Target, a DUF551 domain-containing protein from Alphaproteobacteria: MNVDWISIADKVPDDGTNVLVTTEYAGKRYVTAAHRHGAFWLGSESHEVLLGDVVAWVELPEPWSS

Starting antibody Fv (each chain numbered sequentially; H: marks heavy-chain and L: light-chain residues, and target residues have no prefix): VH: EVQLVESGGGLVQPGRSLKLSCLASGSTIIFDKMKWIRQAPGKGLEWVASISRDGDSTYYADTVKGRFTISRDNARNTLYLQMTSLRSEDTALYYCAAEAQRRRGQPRFFWGPGTVVTVSS VL: EIVLTQSPTTMAASPGEKVTLNCLASSSVNFMTWYQQKSGASPKLWIYGTSNLVSGVPNRFSGSGSGTSYSLAISSMEAEDVATYYCLHWDDSQKETFGAGTKLELK

Modelled complex:
Amino acid sequence: MNVDWISIADKVPDDGTNVLVTTEYAGKRYVTAAHRHGAFWLGSESHEVLLGDVVAWVELPEPWSS
Amino acid sequence: EVQLVESGGGLVQPGRSLKLSCLASGSTIIFDKMKWIRQAPGKGLEWVASISRDGDSTYYADTVKGRFTISRDNARNTLYLQMTSLRSEDTALYYCAAEAQRRRGQPRFFWGPGTVVTVSS
Amino acid sequence: EIVLTQSPTTMAASPGEKVTLNCLASSSVNFMTWYQQKSGASPKLWIYGTSNLVSGVPNRFSGSGSGTSYSLAISSMEAEDVATYYCLHWDDSQKETFGAGTKLELK
């Protein structure tokens, strides 16, 4: 399944909307759930300010249902 | 080089109105949240109002809610604060502040030099 | 509604002394932000996310804390550190609250 990442250079999600983000820190990239608050990004579960650069995002998928 | 410059301050009587402007110049930076923050003479900083990137959401300190309206015109790179029913307690230096997307691990925040509002009989 | 109480209100320190400025929140918060304001100048973001220095801030500065108790420390006071320091709380409520500030002077 391909994930269509959106570059933050192209557009940003609405403030407060939980999304998956790609962060870049120390030359490596990571994925986590976060939401935007102005220029800052907060981890969706930690509620702490993310330290790495957010470079891309995608909407969260719907929960899996059986 | 990004610059924020406030204008529209002055001396007014209680109960009157003023509209402050903040012009952003010198860059193609797309500002995110913008804010008004004030500082009464000899006092600390007080957050007044914030507005989202697209102008769709506005937030106010309880001390100004119902009297002040924040707005922005992104086509003109300008932030506004419409102040009504001014009181002596509103006397302060009013700063414009803007947040921009992080770049290379650096938060980017910009402040103007402020514009003075004096509310006196 | 969060209230931030900064102490001391004013502090004087000699060059080389360790300085600690305190910020007490009325209820638990997830992180603290600090601003430096020199006389006659606009405020500058100094520390964000409790402990992260803005680029250009000297490494003698540090931030720490959790829950209700946060601090800004200077390991060795220098003349250029003379300023008023404000703690700031913000969260997803979109409201912002500054402490009253601590004025740091050179002894």
């Amino acid at each position: 399944m391909n994930v269509d990442w959106i570059s933050i250079a192209d557009k940003v999600p609405d403030d407060g909307t939980n999304v998956l983000v790609t962060t870049e820190y120390a030359g490596k990239r990571y994925v986590t759930a976060a939401h935007r608050h102005g220029a800052f990004w907060l981890g969706s579960e930690s509620h702490e300010v993310l330290l790495g650069d957010v470079v891309a995002w995608v909407e969260l998928p719907e929960p899996w249902s059986s | 080089e990004v610059q924020l410059v406030e204008s529209g301050g002055g001396l007014v009587q209680p109960g009157r109105s003023l509209k402050l402007s903040c012009l952003a110049s010198g860059s193609t930076i797309i500002f995110d949240k913008m804010k008004w923050i004030r500082q009464a003479p000899g006092k600390g900083l007080e957050w007044v109002a914030s507005i989202s990137r697209d102008g769709d959401s506005t937030y106010y300190a309880d001390t100004v809610k119902g009297r002040f309206t924040i707005s922005r015109d992104n086509a003109r790179n300008t932030l506004y604060l419409q102040m009504t029913s001014l009181r002596s307690e509103d006397t302060a230096l009013y700063y414009c502040a803007a947040e921009a997307q992080r770049r290379r691990g650096q938060p980017r925040f910009f402040w103007g030099p402020g514009t003075v509002v004096t509310v006196s009989s | 509604e969060i209230v931030l109480t900064q102490s001391p209100t004013t502090m004087a320190a000699s060059p080389g002394e360790k300085v600690t400025l305190n910020c007490l929140a009325s209820s638990s918060v997830n992180f603290m932000t600090w601003y430096q304001q020199k006389s006659g100048a606009s405020p500058k973001l100094w520390i964000y996310g409790t402990s992260n220095l803005v680029s250009g801030v000297p490494n003698r500065f540090s931030g720490s804390g959790s829950g209700t108790s946060y601090s800004l420390a200077i390991s060795s006071m220098e003349a250029e550190d003379v300023a008023t320091y404000y703690c700031l709380h913000w969260d997803d409520s979109q409201k912002e609250t500054f402490g009253a500030g601590t004025k740091l002077e050179l002894k």

All structures and binding changes described here were predicted by computation, and none was observed experimentally.

The first mutant, H:Glu99 to Asp with L:Gln94 to Asn, was predicted to improve binding and became the working design. In CDR-H3, H:Glu99 had hydrogen-bonded to the Ala39 backbone, whereas the shorter Asp rested against that residue. In CDR-L3, L:Gln94 had grazed Asp15 and His37, and Asn grazed only His37. H:Lys33 traded its hydrogen bond to His37 for packing. These contacts did not readily explain the gain.

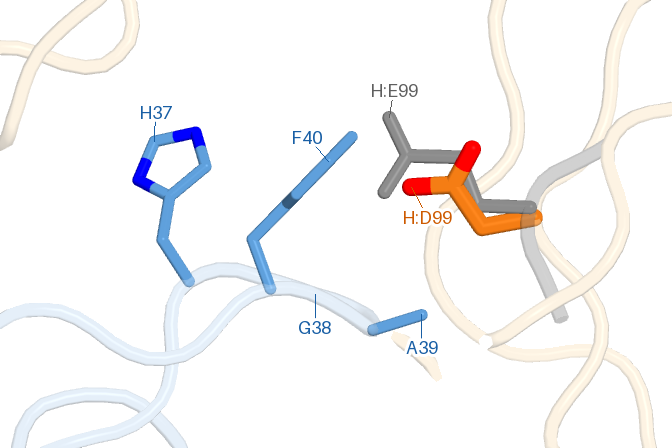
H:Glu99 to Asp beside target His37, Gly38, Ala39 and Phe40, with the old side chain gray, the new one orange and target residues blue. Each close-up shows one of several predicted models, with close polar atoms joined by dashes; the text follows the consensus of the predictions, so the two can differ.

Combining H:Gly105 to Lys, L:Asn30 to Tyr and L:Asp92 to Gly was strongly disfavored by the calculation. H:Gly105 had lain lightly against Asp53, L:Asn30 had contacted His47, and L:Asp92 had hydrogen-bonded to His35, which a glycine side chain cannot do. The mutant could not be placed reliably, leaving the responsible swap unknown.

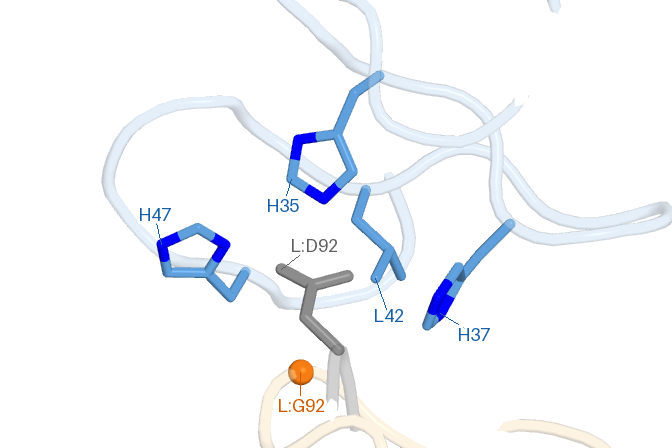
L:Asp92 to Gly, with target His35, His37, Leu42 and His47.

H:Arg53 to Lys with L:Phe31 to Tyr was expected to reduce affinity sharply. The CDR-H2 swap preserved a positive charge near Arg36, while the CDR-L1 swap added a hydroxyl to a ring lying against Leu42 and Val49. That nonpolar patch may accommodate a hydroxyl poorly, but no dependable model of the complex emerged.

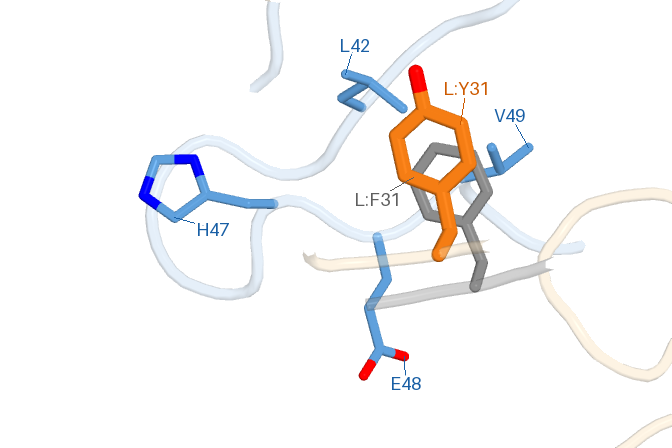
L:Phe31 to Tyr, with target Leu42, His47, Glu48 and Val49.

The mutant carrying H:Gly105 to Asn, H:Gln106 to His and L:Phe31 to Asp was expected to be a much weaker binder. Both CDR-H3 residues had only brushed Asp53. The binding geometry was unresolved, although replacing a ring with a carboxylate beside Leu42 and Val49 was a plausible liability.

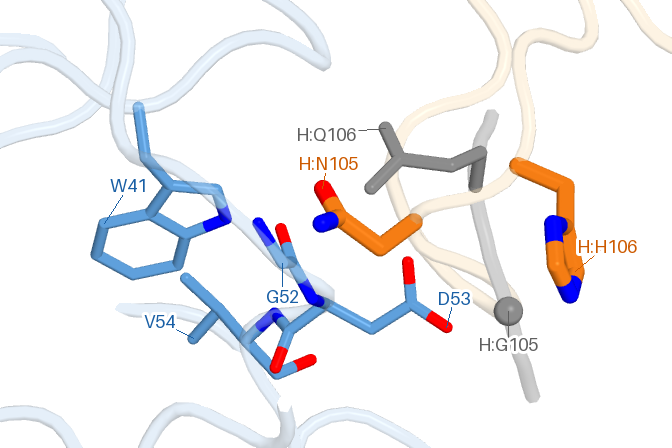
H:Gly105 to Asn and H:Gln106 to His, overlaid on the earlier pose, with target Trp41, Gly52, Asp53 and Val54.

H:Lys33 to Arg, alone, was predicted to stabilize the complex and was carried forward. This CDR-H1 lysine had rested against His37 and Gly38. Arginine kept contact with His37, hydrogen-bonded to it and formed a salt bridge with Asp15, probably because its longer, branched head could serve both partners. H:Asp32 also ceased to sit close to the like-charged Asp15, and H:Gln101 met Ile8.

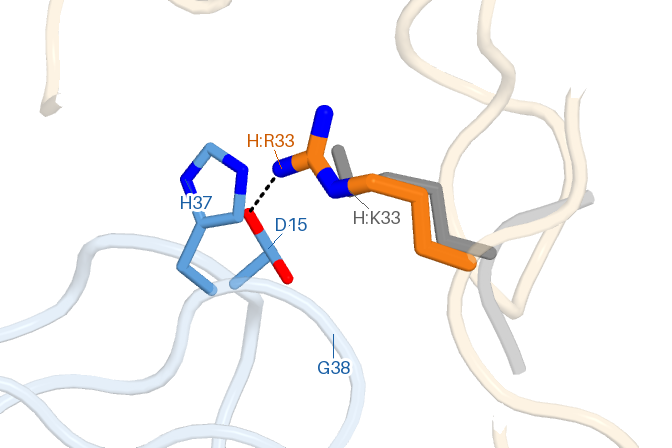
H:Lys33 to Arg, with target Asp15, His37 and Gly38.

L:Trp90 to His was predicted to impair binding severely. The CDR-L3 tryptophan had spanned His37, Phe40, Leu42 and Val49. No reliable pose was found for the mutant, and the smaller, more polar imidazole presumably could not cover this largely hydrophobic surface.

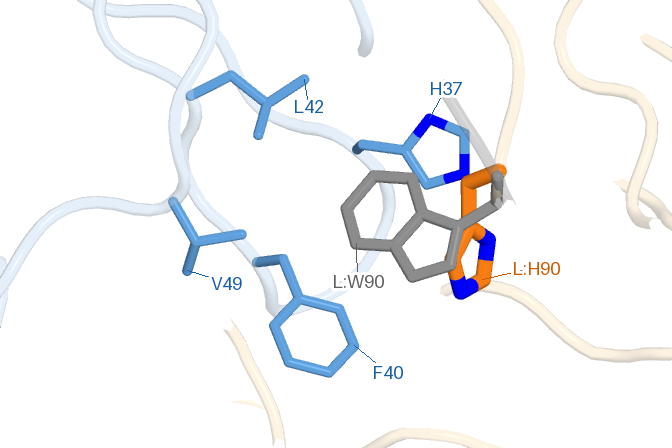
L:Trp90 to His, overlaid on the earlier pose, with target His37, Phe40, Leu42 and Val49.

Together, H:Ile29 to Phe, H:Ala100 to Val and H:Arg103 to Ile were favored by the calculation, and all three entered the working design. H:Arg103 had contacted Ala9, and isoleucine reached both Ile8 and Ala9, a suitable nonpolar match. H:29 made no lasting target contact with either side chain, and H:100 only skimmed Ala39 with either. H:Gln101 left Ile8 and hydrogen-bonded to Arg36, H:Ser52 met Asp15 and H:Pro107 met Phe40, while the light chain lost some packing against Val49 and His35. The gain could not be assigned to one swap.

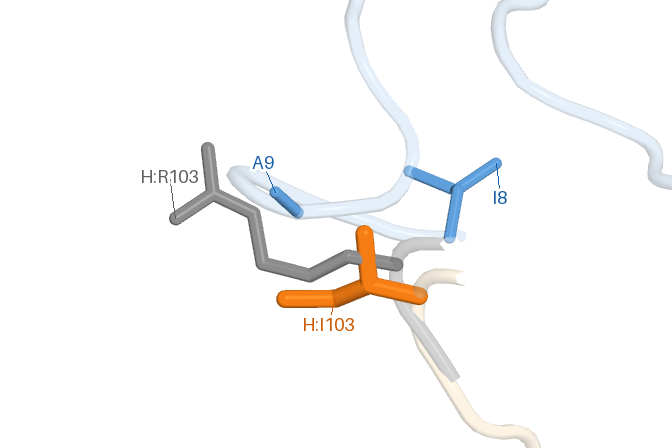
H:Arg103 to Ile, with target Ile8 and Ala9.

The single swap H:Arg102 to Tyr was expected to reduce affinity greatly. This CDR-H3 arginine had made only marginal contact with Ile8, and the mutant's placement was uncertain. Direct contacts did not explain the loss, which may have reflected a change in loop shape or charge.

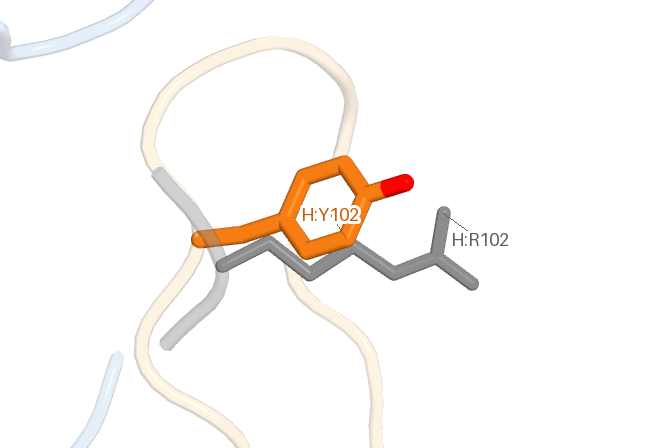
H:Arg102 to Tyr, with no target residue near enough to be drawn.

H:Arg104 to Asn with L:Asn94 to Gly was predicted to destabilize the complex markedly. Despite the nearby positive charge of Arg29, H:Arg104 had formed salt bridges with Glu24 and Asp53, and L:Asn94 had hydrogen-bonded to His37. Neither replacement held a persistent contact, and H:Gln101 lost its bond to Arg36. Removal of the salt bridges was a likely contributor, though not tested separately.

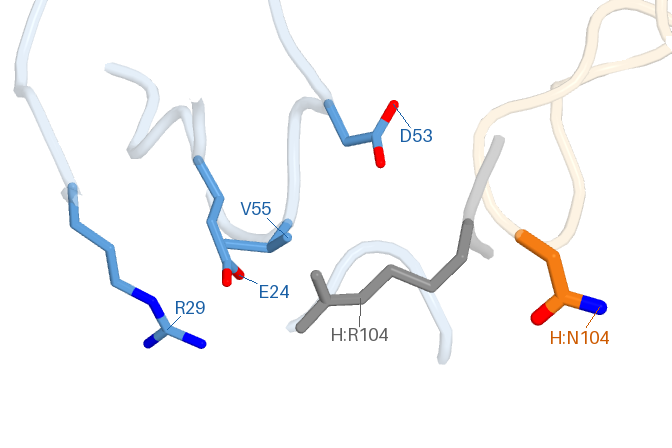
H:Arg104 to Asn, with target Glu24, Arg29, Asp53 and Val55.

Pairing H:Gln101 to Lys with L:Phe31 to Leu gave what was expected to be a far weaker binder. H:Gln101 had hydrogen-bonded to Arg36 and Trp41, and L:Phe31 had covered Leu42, Glu48 and Val49. No trustworthy pose was obtained, but lysine would bring a like charge toward Arg36, and leucine would offer less surface than the ring.

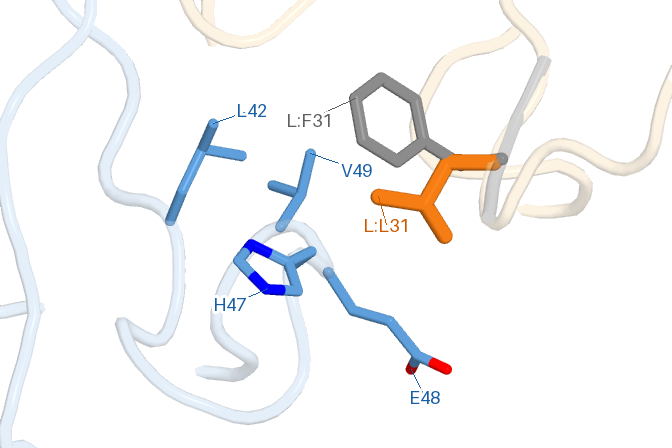
L:Phe31 to Leu, overlaid on the earlier pose, with target Leu42, His47, Glu48 and Val49.

H:Arg33 to His with L:Asp91 to Gln was heavily disfavored by the calculation, which settled on no clear binding mode. Histidine, shorter and mostly neutral, was unlikely to preserve the arginine's salt bridge with Asp15. L:Asp91 had only grazed His37, but its swap may also have contributed.

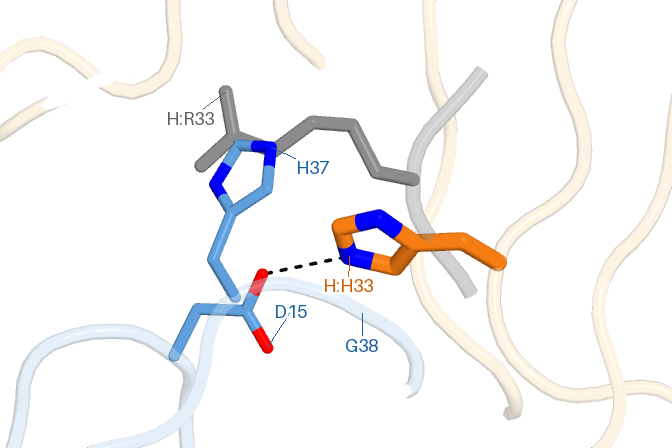
H:Arg33 to His, with target Asp15, His37 and Gly38.

The swaps H:Arg33 to Ser, H:Gln101 to Leu and L:Tyr48 to Gly were jointly predicted to impair binding substantially. They removed the charge that paired with Asp15, the amide that bonded to Arg36 and Trp41, and a framework ring that lay against Phe40. Any of these losses could have mattered, and the complex could not be modelled with confidence.

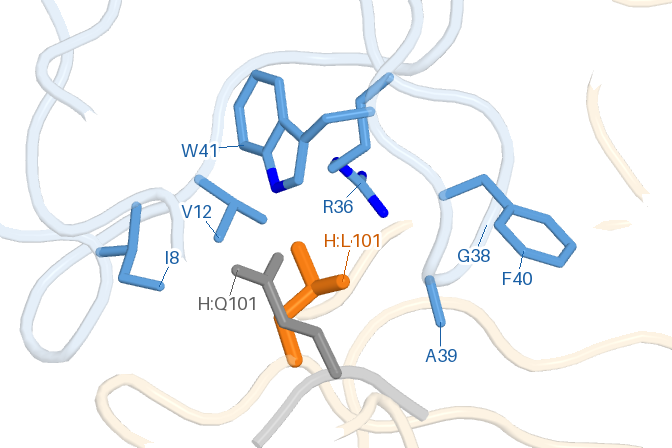
H:Gln101 to Leu, with target Ile8, Val12, Arg36, Ala39 and Trp41.

For H:Arg53 to Pro with H:Ile103 to Ser, the expected reduction in affinity was large. H:Arg53 had brushed Val12 and Arg36, whereas proline rested against Asp15, which H:Ser52 no longer contacted. Serine at H:103 kept Ala9 but lost Ile8. Reduced nonpolar coverage, a proline-induced change in CDR-H2, or both may have been responsible.

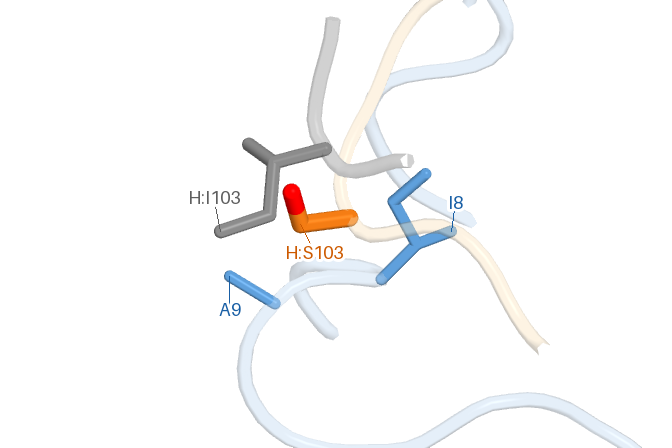
H:Ile103 to Ser, with target Ile8 and Ala9.

L:Asp91 to Glu was predicted to destabilize the complex greatly. The swap added one methylene to a CDR-L3 residue at the fringe of His37, and no reliable pose resulted. So slight a contact did not account for the effect; the aspartate may instead have supported the loop bearing L:Trp90 and L:Asp92.

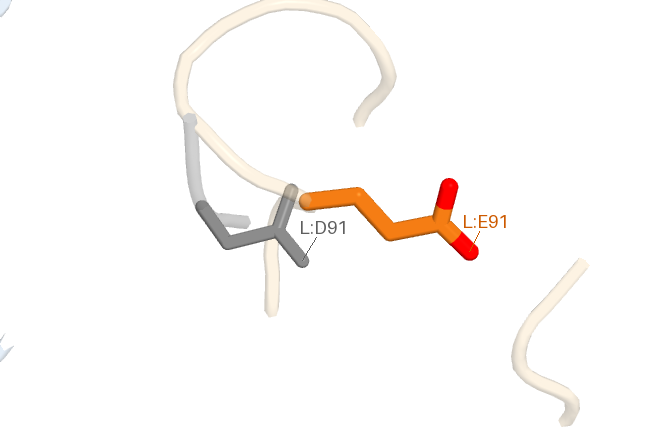
L:Asp91 to Glu, overlaid on the earlier pose, with no target residue near enough to be drawn.

With L:Asp92 to Tyr, the Fv was expected to be a much weaker binder. The aspartate had hydrogen-bonded to His35 and His47, whereas tyrosine merely skimmed Gly16. L:Trp90 gained a hydrogen bond to His37, but H:Gln101 lost its bond to Arg36. This single swap suggested that the two histidines were better served by a compact carboxylate.

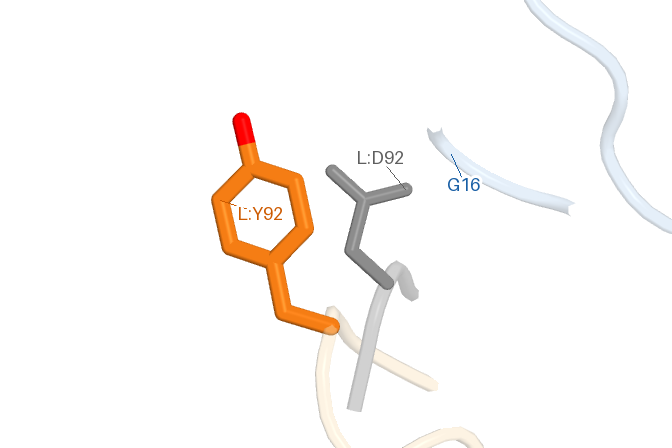
L:Asp92 to Tyr, with the earlier binder overlaid on the new pose, beside target Gly16.

H:Asp99 to Glu, H:Val100 to Gly and L:Asp92 to Leu, made together, were strongly disfavored by the calculation. H:Asp99 had by then nestled against Gly38 and Ala39 and bonded to the Ala39 backbone, which H:Val100 lay lightly beside. The pose was unresolved. Leucine could not replace the hydrogen bonds of L:Asp92, so the result did not isolate the return to glutamate.

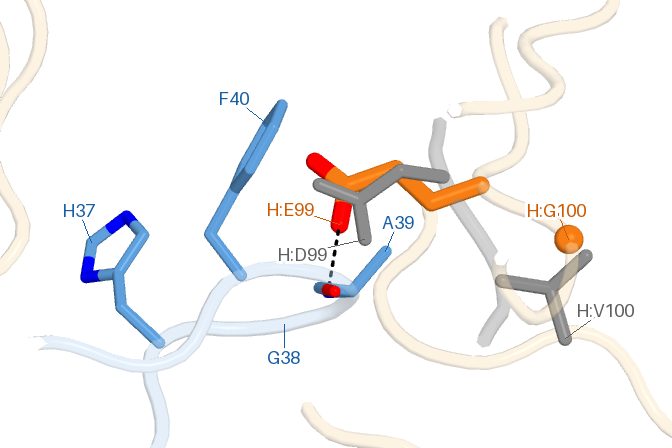
H:Asp99 to Glu and H:Val100 to Gly, with target His37, Gly38, Ala39 and Phe40.

The mutant with H:Gln101 to His, L:Phe31 to Trp and L:Gly49 to Lys was predicted to impair binding considerably. H:His101 gave up the bonds to Arg36 and Trp41 for one to the Ile8 backbone, and contacted Ile8, Val12 and Ala39. L:Trp31 kept Leu42 and Val49 but lost Glu48. Where L:Gly49 had grazed Val49, this CDR-L2 lysine lay along Phe40 and Val49 and bonded to the Leu50 backbone. CDR-H2 gained contacts with Asp14, but H:Pro107 lost Phe40, L:Asn30 lost His47 and L:Trp90 lost Val49. The new contacts apparently did not compensate for those displaced.

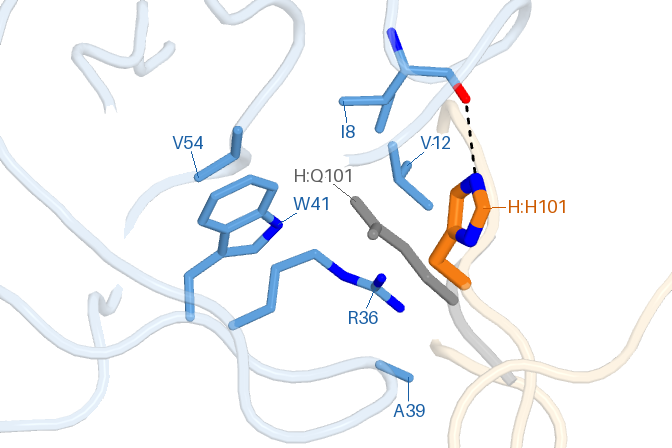
H:Gln101 to His, with target Ile8, Val12, Arg36, Ala39, Trp41 and Val54.

H:Pro107 to Ala with L:Asp92 to Ser was expected to reduce affinity steeply. The CDR-H3 proline had sat against Ala39 and Phe40, and alanine offered less surface and less rigidity. Serine, though polar, probably could not bridge His35 and His47 as aspartate had. Without a dependable pose, the two effects remained unseparated.

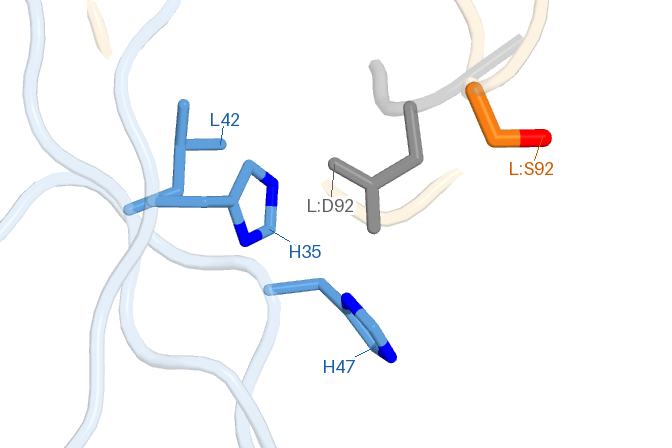
L:Asp92 to Ser, with target His35, Leu42 and His47.

The best design overall carried H:Ile29 to Phe, H:Lys33 to Arg, H:Glu99 to Asp, H:Ala100 to Val, H:Arg103 to Ile and L:Gln94 to Asn. It was expected to be a far stronger binder than the starting Fv, although its interface was modelled with only moderate confidence.

Its sequence was: VH: EVQLVESGGGLVQPGRSLKLSCLASGSTFIFDRMKWIRQAPGKGLEWVASISRDGDSTYYADTVKGRFTISRDNARNTLYLQMTSLRSEDTALYYCAADVQRIRGQPRFFWGPGTVVTVSS VL: EIVLTQSPTTMAASPGEKVTLNCLASSSVNFMTWYQQKSGASPKLWIYGTSNLVSGVPNRFSGSGSGTSYSLAISSMEAEDVATYYCLHWDDSNKETFGAGTKLELK

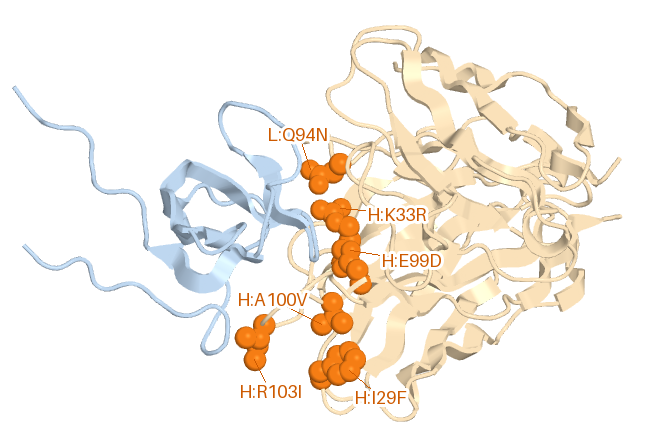
The whole final complex, with the target pale blue, the binder pale orange and side chains differing from the start as orange spheres.

Overall, the predictions favored a nonpolar center flanked by matched polar contacts. The target's Phe40, Leu42 and Val49 were best covered by rings: Trp at L:90 and Phe at L:31, with L:Tyr48, H:Pro107 and H:Phe109 around Phe40. Ile8 and Ala9 suited an aliphatic residue such as Ile at H:103. Among charged groups, the calculation favored Arg at H:33 for Asp15, Arg at H:104 for Glu24 and Asp53, and Asp at L:92 for His35 and His47, while H:Asp32 paired with Arg36. Hydrogen bonds came from H:Gln101 to Arg36 and Trp41, H:Asp99 to the Ala39 backbone, L:Asn94 to His37 and L:Asn30 to the His47 backbone.

Single swaps supported the preferences at H:33, L:90 and L:92; the others rested on combined swaps or modelled contacts. The predictions argued against shrinking L:Trp90, removing the paired charges or replacing L:Phe31 or H:Gln101. They also favored keeping H:Arg102 and L:Asp91, where swaps were predicted to be costly even though these residues scarcely met the target.